Researcher: What is the target, and where is the site?

Modeller: It is a cupin 2 conserved barrel domain protein from Actinomycetes, possibly one domain of a longer chain. The site covers several strands, with neighbouring loops and a helix. All structures and binding outcomes here are computed, and none is measured.

Researcher: The target sequence is: MPTTPMKSLHELGQELVTRAHEASSGRAAATLNADHRSLKQLVLALRAGSALSEHENPGQATLQLLSGTATVSTAEMTWHGSAGDYLVIPDRKHDLRAVSDAVVMLTFVKDANRPEPPAAADLRSDT

The starting design, a helical minibinder of 64 residues, is: QNFWEEFVDDFFDLMDEYGSGWFEEIFDSMLEEFAKESRGDPELYRAYRRARSRYRRYKRRRRQ

This is the structural model for those sequences.
Amino acid sequence: MPTTPMKSLHELGQELVTRAHEASSGRAAATLNADHRSLKQLVLALRAGSALSEHENPGQATLQLLSGTATVSTAEMTWHGSAGDYLVIPDRKHDLRAVSDAVVMLTFVKDANRPEPPAAADLRSDT
Amino acid sequence: QNFWEEFVDDFFDLMDEYGSGWFEEIFDSMLEEFAKESRGDPELYRAYRRARSRYRRYKRRRRQ
């Protein structure tokens, strides 16, 4: 069994909210799983009123709201969330806006159908 | 150290894998705070400059 230490997302979130209040953007982030090759996670704090702009999601992703309240919107719909809520991020343009100070965890999985960078053999075809 | 060097390395792993506007927007914000924190600290400023140069290279590759 691995001996990877536990991490408190609650304590990390509190630290990130403090940093978000100090930041001009109202945002602060930390990564969680540098050792995992296909599962990537990011904790993001947004001070109240701060947002991430409308963008497309590059693949399979989820959002877990760890504290506070926030909205996720597409052109057609707005979802309202509070701590404990979970959303599969839509495969279309969407934004994220903090209503209160909010902490979210974003989880991304590498798309298995996404073309891999070419192997050395493919690169040799040019060199 | 330090928090910034670890964050930059970890976040580039994310951006290499997923490259989306949210990641770039988050990284832009963190670079701004890195720049501010590095003022008056030559060692941190050099680390900030390295991270910014790496990010400019990343953005050029994404546009090719």

Each trial applies swaps to the reference, the best binder so far. What does M30L do?

Modeller: The modelled interaction gets weaker. Binder Met30 rests on target Ala28, and with leucine no reliable pose emerges. A branched side chain may fit this shallow surface poorly.

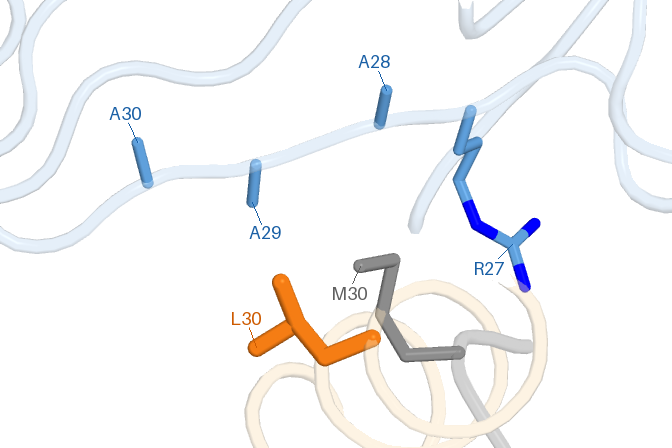
M30L beside target Ala28 and Ala29, with the old side chain gray, the new one orange and target residues blue. Each close-up shows one of several predicted models, with close polar atoms joined by dashes; the description keeps to bonds found in a majority of the models.

Researcher: What about S29G?

Modeller: Predicted binding strengthens, so this becomes the reference. Binder Ser29 hydrogen-bonds to target Arg27, whereas glycine only grazes target Ser25. Binder Glu25 gains a backbone hydrogen bond to that arginine, so removing the side chain may let the helix settle closer.

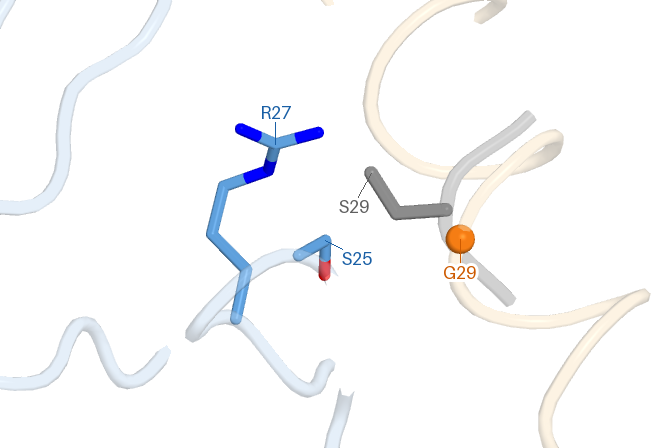
S29G with target Ser25 and Arg27.

Researcher: And D10Q?

Modeller: The modelled interaction is about the same, and the reference stays. Glutamine keeps the aspartate's hydrogen bond and packing with target Thr31, though it loses target Asn33. That bond apparently needs no charge.

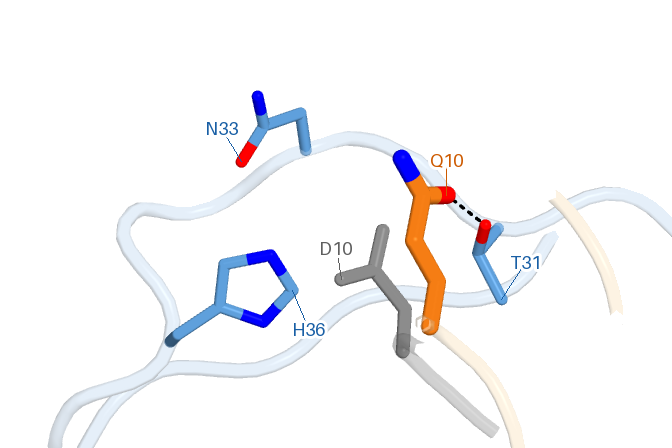
D10Q with target Thr31 and Asn33.

Researcher: Suppose we combine W4Q, D13Q, G29Y and M30V.

Modeller: The modelled interaction gets far weaker, with no dependable pose. In the reference, the first three positions only brush the target, while binder Met30 lies on target Ala28 and Ala29. Tyrosine might crowd the space glycine leaves, but no swap is isolated.

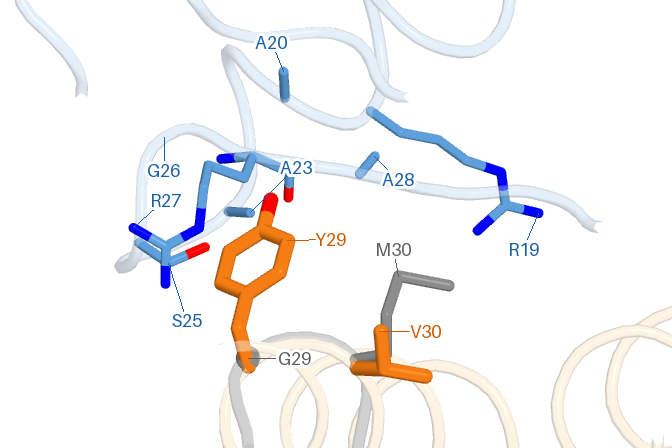
G29Y and M30V laid onto the earlier design's pose, near target Ser25, Arg27 and Ala28.

Researcher: How do F23V and E25R fare?

Modeller: They weaken predicted binding. Binder Phe23 packs against target Leu42 and Phe108, while the smaller valine hardly reaches even Phe108. Arginine keeps most of the glutamate's contacts but loses the hydrogen bond to the side chain of target Ser53. Either loss could matter.

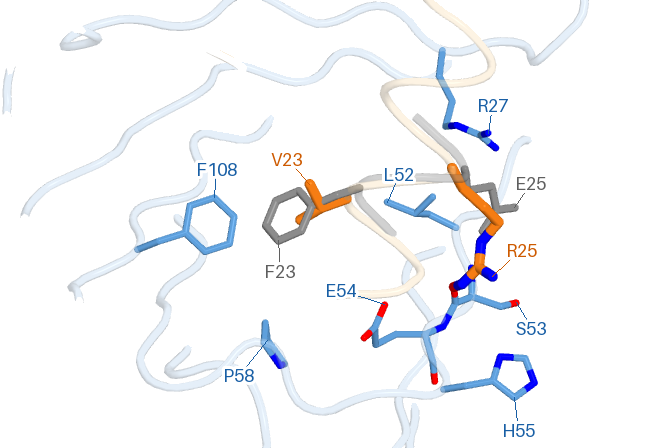
E25R and F23V with target Arg27, Ser53 and Phe108.

Researcher: What happens with Y18E and E25D?

Modeller: The modelled interaction is weaker. Binder Tyr18 packs on target Pro58 and Phe108 and hydrogen-bonds to the backbone of target Val109 and Lys110; glutamate gives up nearly all of this. Aspartate at 25, probably too short, loses target Leu52 and Ser53.

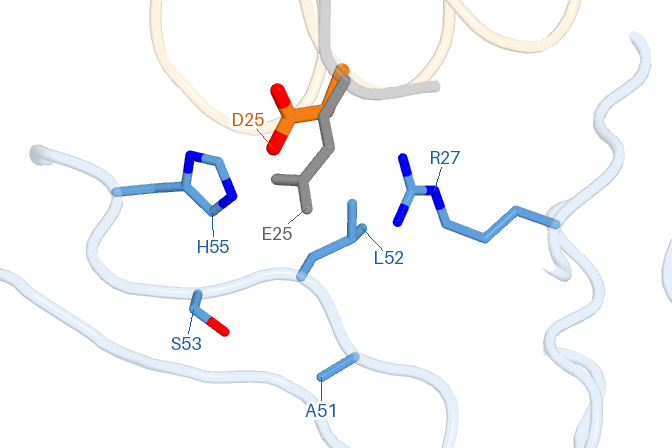
E25D with target Arg27, Leu52 and Ser53.

Researcher: And L14I with Y18F?

Modeller: This pair strengthens the modelled interaction and is carried forward. Isoleucine leans on target Lys40 as leucine does. Phenylalanine lacks the tyrosine's hydrogen bonds but packs on target Pro58, Phe108, Val109 and Lys110. The ring seems to matter more than the hydroxyl, though the swaps share the credit.

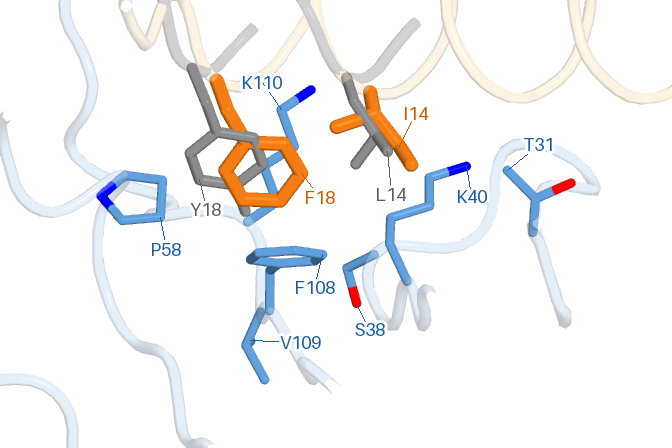
Y18F and L14I with target Lys40, Pro58, Phe108, Val109 and Lys110.

Researcher: Does G21S change anything?

Modeller: Predicted binding holds level, so glycine stays. It has no lasting target contact, and serine merely grazes target His55.

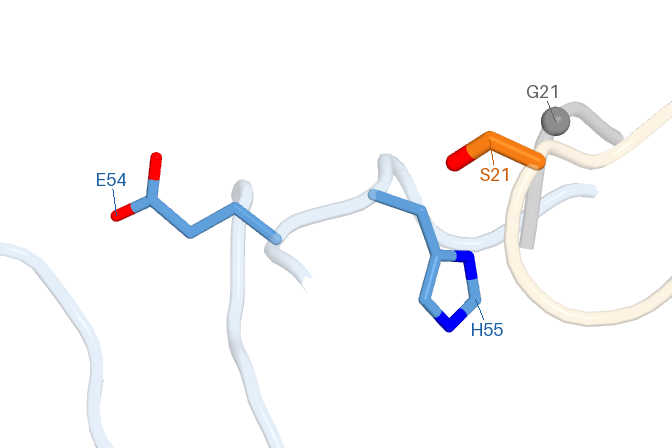
G21S with target Glu54 and His55.

Researcher: What of E6N and F7Y?

Modeller: A weaker modelled interaction results. Binder position 6 makes no stable contact either way. Binder Phe7 covers target Ala29, Ala30 and Thr31; tyrosine adds a hydrogen bond to the Ala29 backbone but leaves Thr31. Binder Met30 also loses its packing, so the new bond may come at the cost of fit.

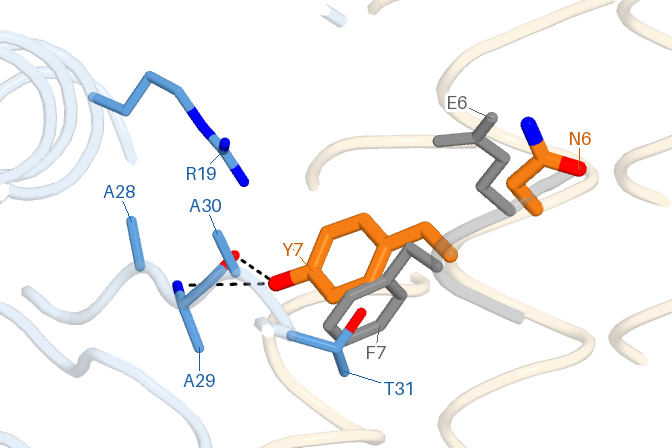
F7Y and E6N with target Ala29, Ala30 and Thr31.

Researcher: How about D13P, F18L, E25K and E32S?

Modeller: Predicted binding is far weaker, and the binder cannot be placed reliably. The old residues respectively hydrogen-bond to target His36, pack around target Phe108, form a salt bridge with target Arg27 and hydrogen-bond to target Ser24. Proline could disrupt the first helix and lysine could repel the arginine, but the effects are inseparable.

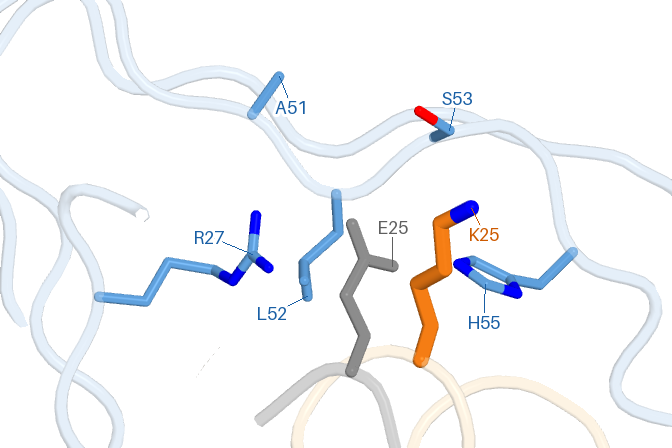
E25K with target Arg27, Leu52 and Ser53.

Researcher: And F7N alone?

Modeller: The modelled interaction hardly changes, and phenylalanine stays. Asparagine retains contact with target Ala30 and hydrogen-bonds to both the side chain and backbone of target Thr31. These bonds plausibly offset the lost ring packing.

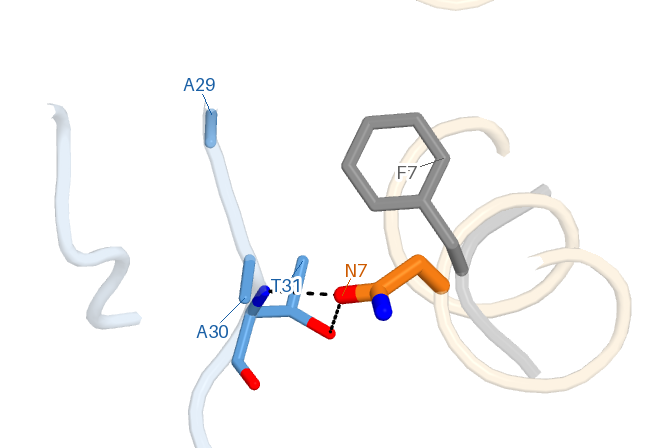
F7N with target Ala29, Ala30 and Thr31.

Researcher: What comes of F23L, E25Q and M30E?

Modeller: The modelled interaction gets stronger, giving a new reference. Leucine keeps target Phe108 but lets go of target Leu42. Glutamine loses the salt bridge to target Arg27 yet preserves the backbone bond to it and the contacts with target Leu52 and Ser53. Glutamate at 30 trades methionine's packing for a hydrogen bond to the backbone of target Ala29. Binder Trp22 also gains target Leu63. No single swap can claim the gain.

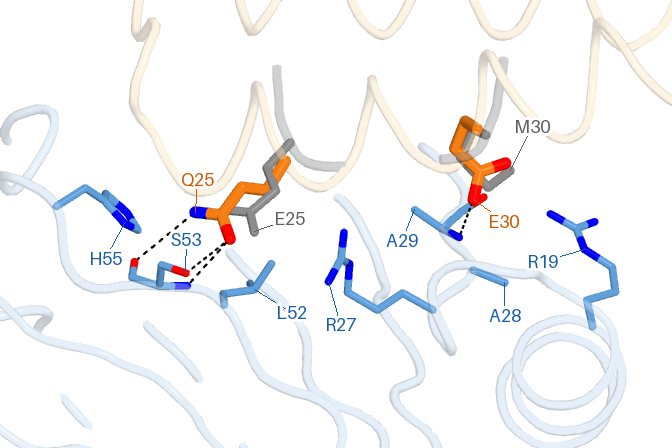
E25Q and M30E with target Arg27, Ala29, Leu52 and Ser53.

Researcher: Now consider F18Q, Q25H, E33Y and K36Y.

Modeller: Predicted binding weakens sharply. Glutamine at 18 bonds to the backbone of target Val109 but keeps only target Phe108 from the ring's packing. Histidine loses target Leu52. Tyr33 exchanges a hydrogen bond to target Ser24 for one to target Glu22, and Tyr36 loses Ser24 too. These losses may add up.

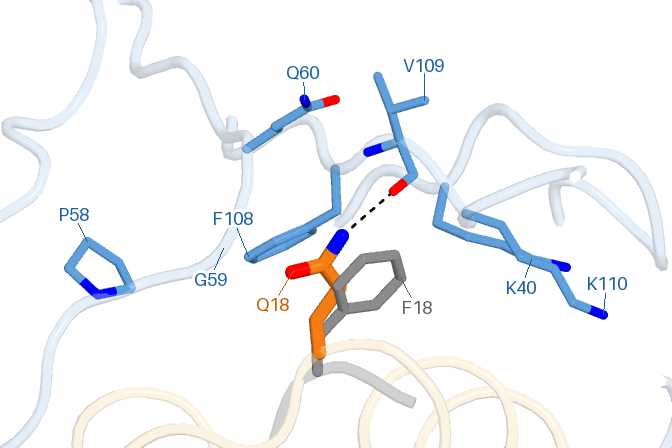
F18Q with target Phe108, Val109 and Lys110.

Researcher: What do F18W and W22S do?

Modeller: They make the modelled interaction weaker. Tryptophan at 18 keeps the old packing and adds target Pro58. Binder Trp22, however, fills a pocket lined by target Leu52, His55, Leu63, His94, Asp95, Leu96 and Leu106, and serine reaches only Leu52 and His55. Emptying that largely hydrophobic pocket is the likelier cause.

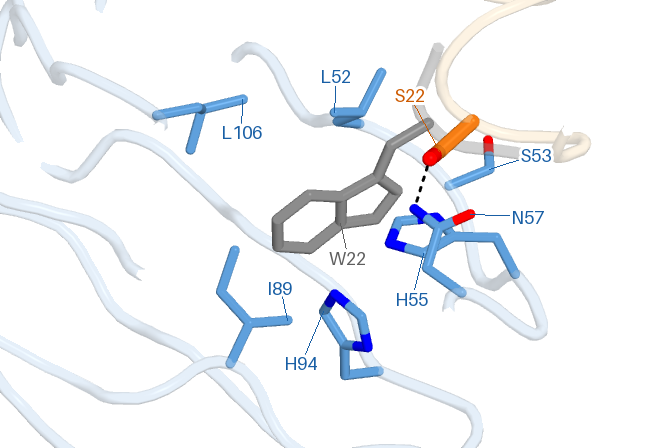
W22S with target Leu52, His55, His94 and Leu106.

Researcher: And F7I?

Modeller: The modelled interaction weakens. Isoleucine loses the ring's contact with target Thr31, and binder Phe11 comes off target Leu42. Unlike asparagine, isoleucine has no side-chain hydrogen bonds to offer in return, which may explain the difference.

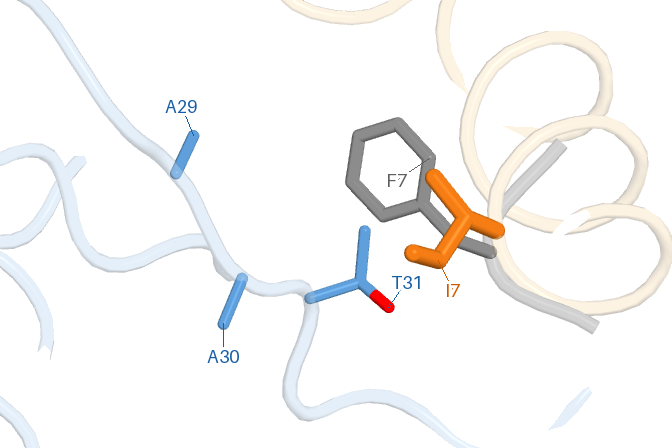
F7I with target Ala30 and Thr31.

Researcher: How does E17Q compare?

Modeller: Predicted binding is essentially unchanged, so glutamate remains. It packs against target Lys110, while glutamine lightly touches target Arg37, Lys40 and Lys110. The charge seems dispensable in this design.

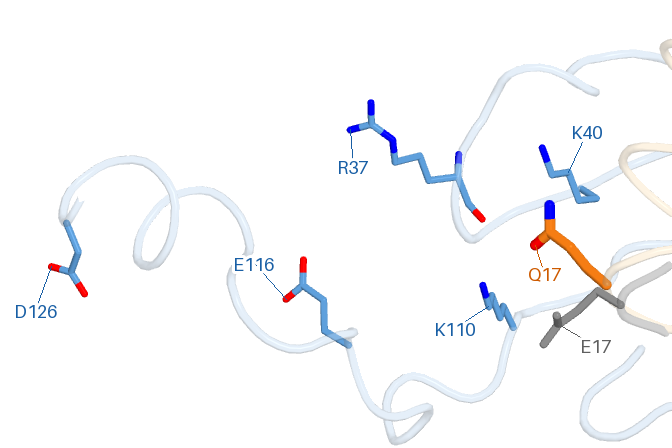
E17Q with target Arg37, Lys40 and Lys110.

Researcher: What about D13E with F18P?

Modeller: The modelled interaction comes out weaker. Binder Asp13 has a salt bridge with target Lys40, which glutamate exchanges for packing on target Ala34. Proline abandons the patch around target Phe108 and only skims target Arg114. Both losses may contribute.

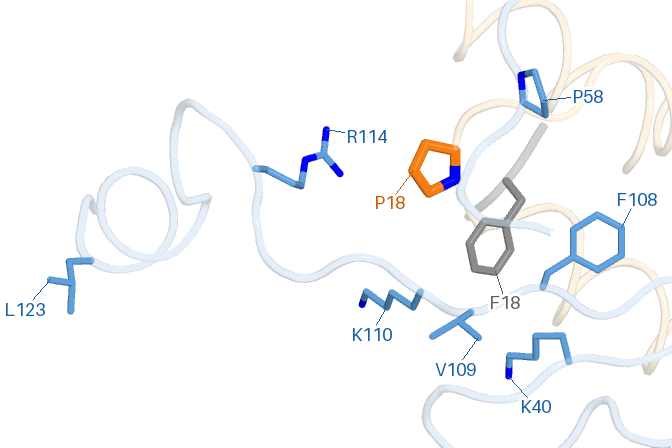
F18P with target Phe108, Val109, Lys110 and Arg114.

Researcher: And F3W with G19L?

Modeller: Predicted binding gets weaker. Tryptophan loses the phenylalanine's faint contact with target Arg19. Leucine brushes target Glu56, Asn57 and Pro58, where glycine has no regular partner. Such small contact changes do not explain the result.

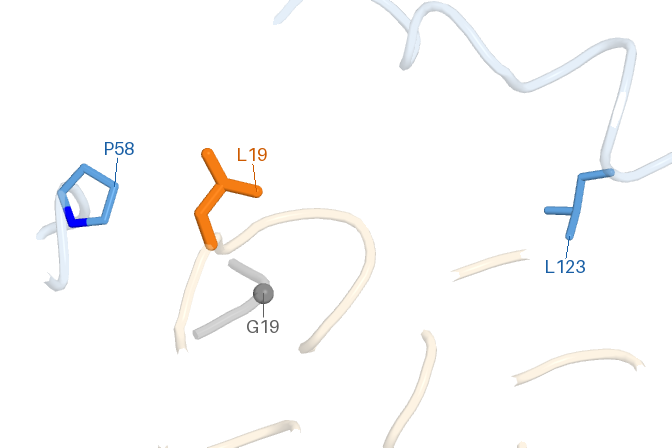
G19L with target Pro58.

Researcher: What happens with F3Y, D10E, G19P and Y55F?

Modeller: The modelled interaction gets stronger, and the swaps are kept. Tyr3 stays peripheral, Glu10 preserves the aspartate's contacts with target Thr31 and Ala34, Pro19 grazes target Pro58, and binder position 55 remains off the interface. Elsewhere, binder Glu17 gains a salt bridge with target Lys110, and binder Gly21 a backbone bond to target Glu54. Proline may stiffen the binder's loop usefully, but no variant isolates it.

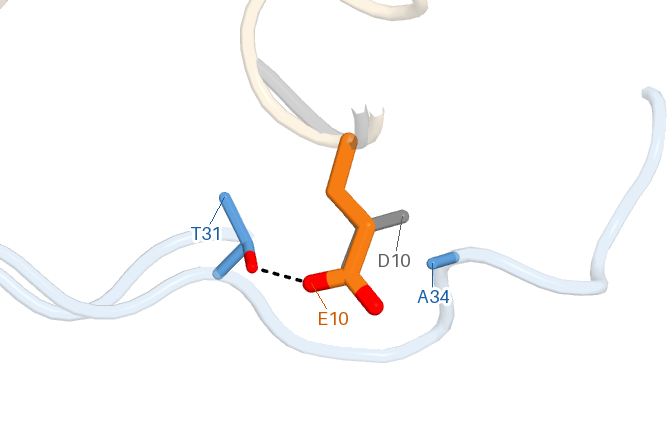
D10E with target Thr31 and Ala34.

Researcher: Which design is best overall?

Modeller: That last one, with a confidently modelled interface and far stronger predicted binding than the start. It carries F3Y, D10E, L14I, Y18F, G19P, F23L, E25Q, S29G, M30E and Y55F.

Its sequence is: QNYWEEFVDEFFDIMDEFPSGWLEQIFDGELEEFAKESRGDPELYRAYRRARSRFRRYKRRRRQ

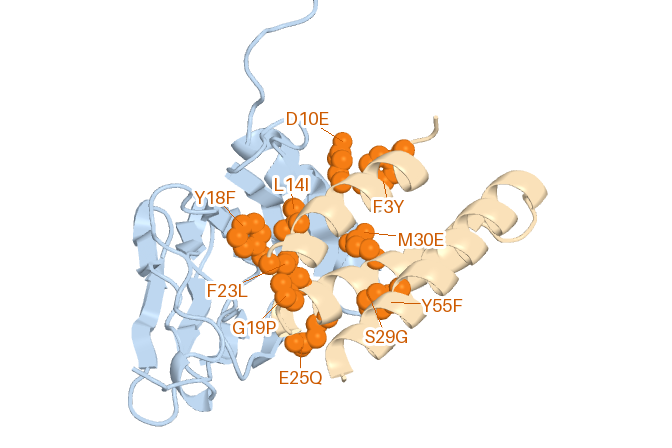
The final complex, target pale blue and binder pale orange, with side chains that differ from the start as orange spheres.

Researcher: So what does this target want from a binder?

Modeller: The predictions favor two aromatic anchors: binder Trp22 in the pocket around target Leu52, Leu63 and Leu106, and binder Phe18 against target Phe108, Val109 and Lys110. Hydrophobic binder residues at 11, 14, 23 and 26 cover target Leu42, Lys40, Phe108 and Leu44 around them.

At binder position 25 they favor glutamine or glutamate, long enough to pack on target Leu52 and bond to Ser53. Glycine suits binder position 29, and glutamate at 30 reaches target Arg19 and the Ala29 backbone. Target Thr31 takes a hydrogen-bonding partner at binder position 10, and phenylalanine or asparagine at 7.

They disfavor isoleucine at binder position 7 and leucine at 30. With less certainty, because these swaps come in groups, avoid non-aromatic residues at 18, a small residue at 22, short or positive side chains at 25, and bulk at 29.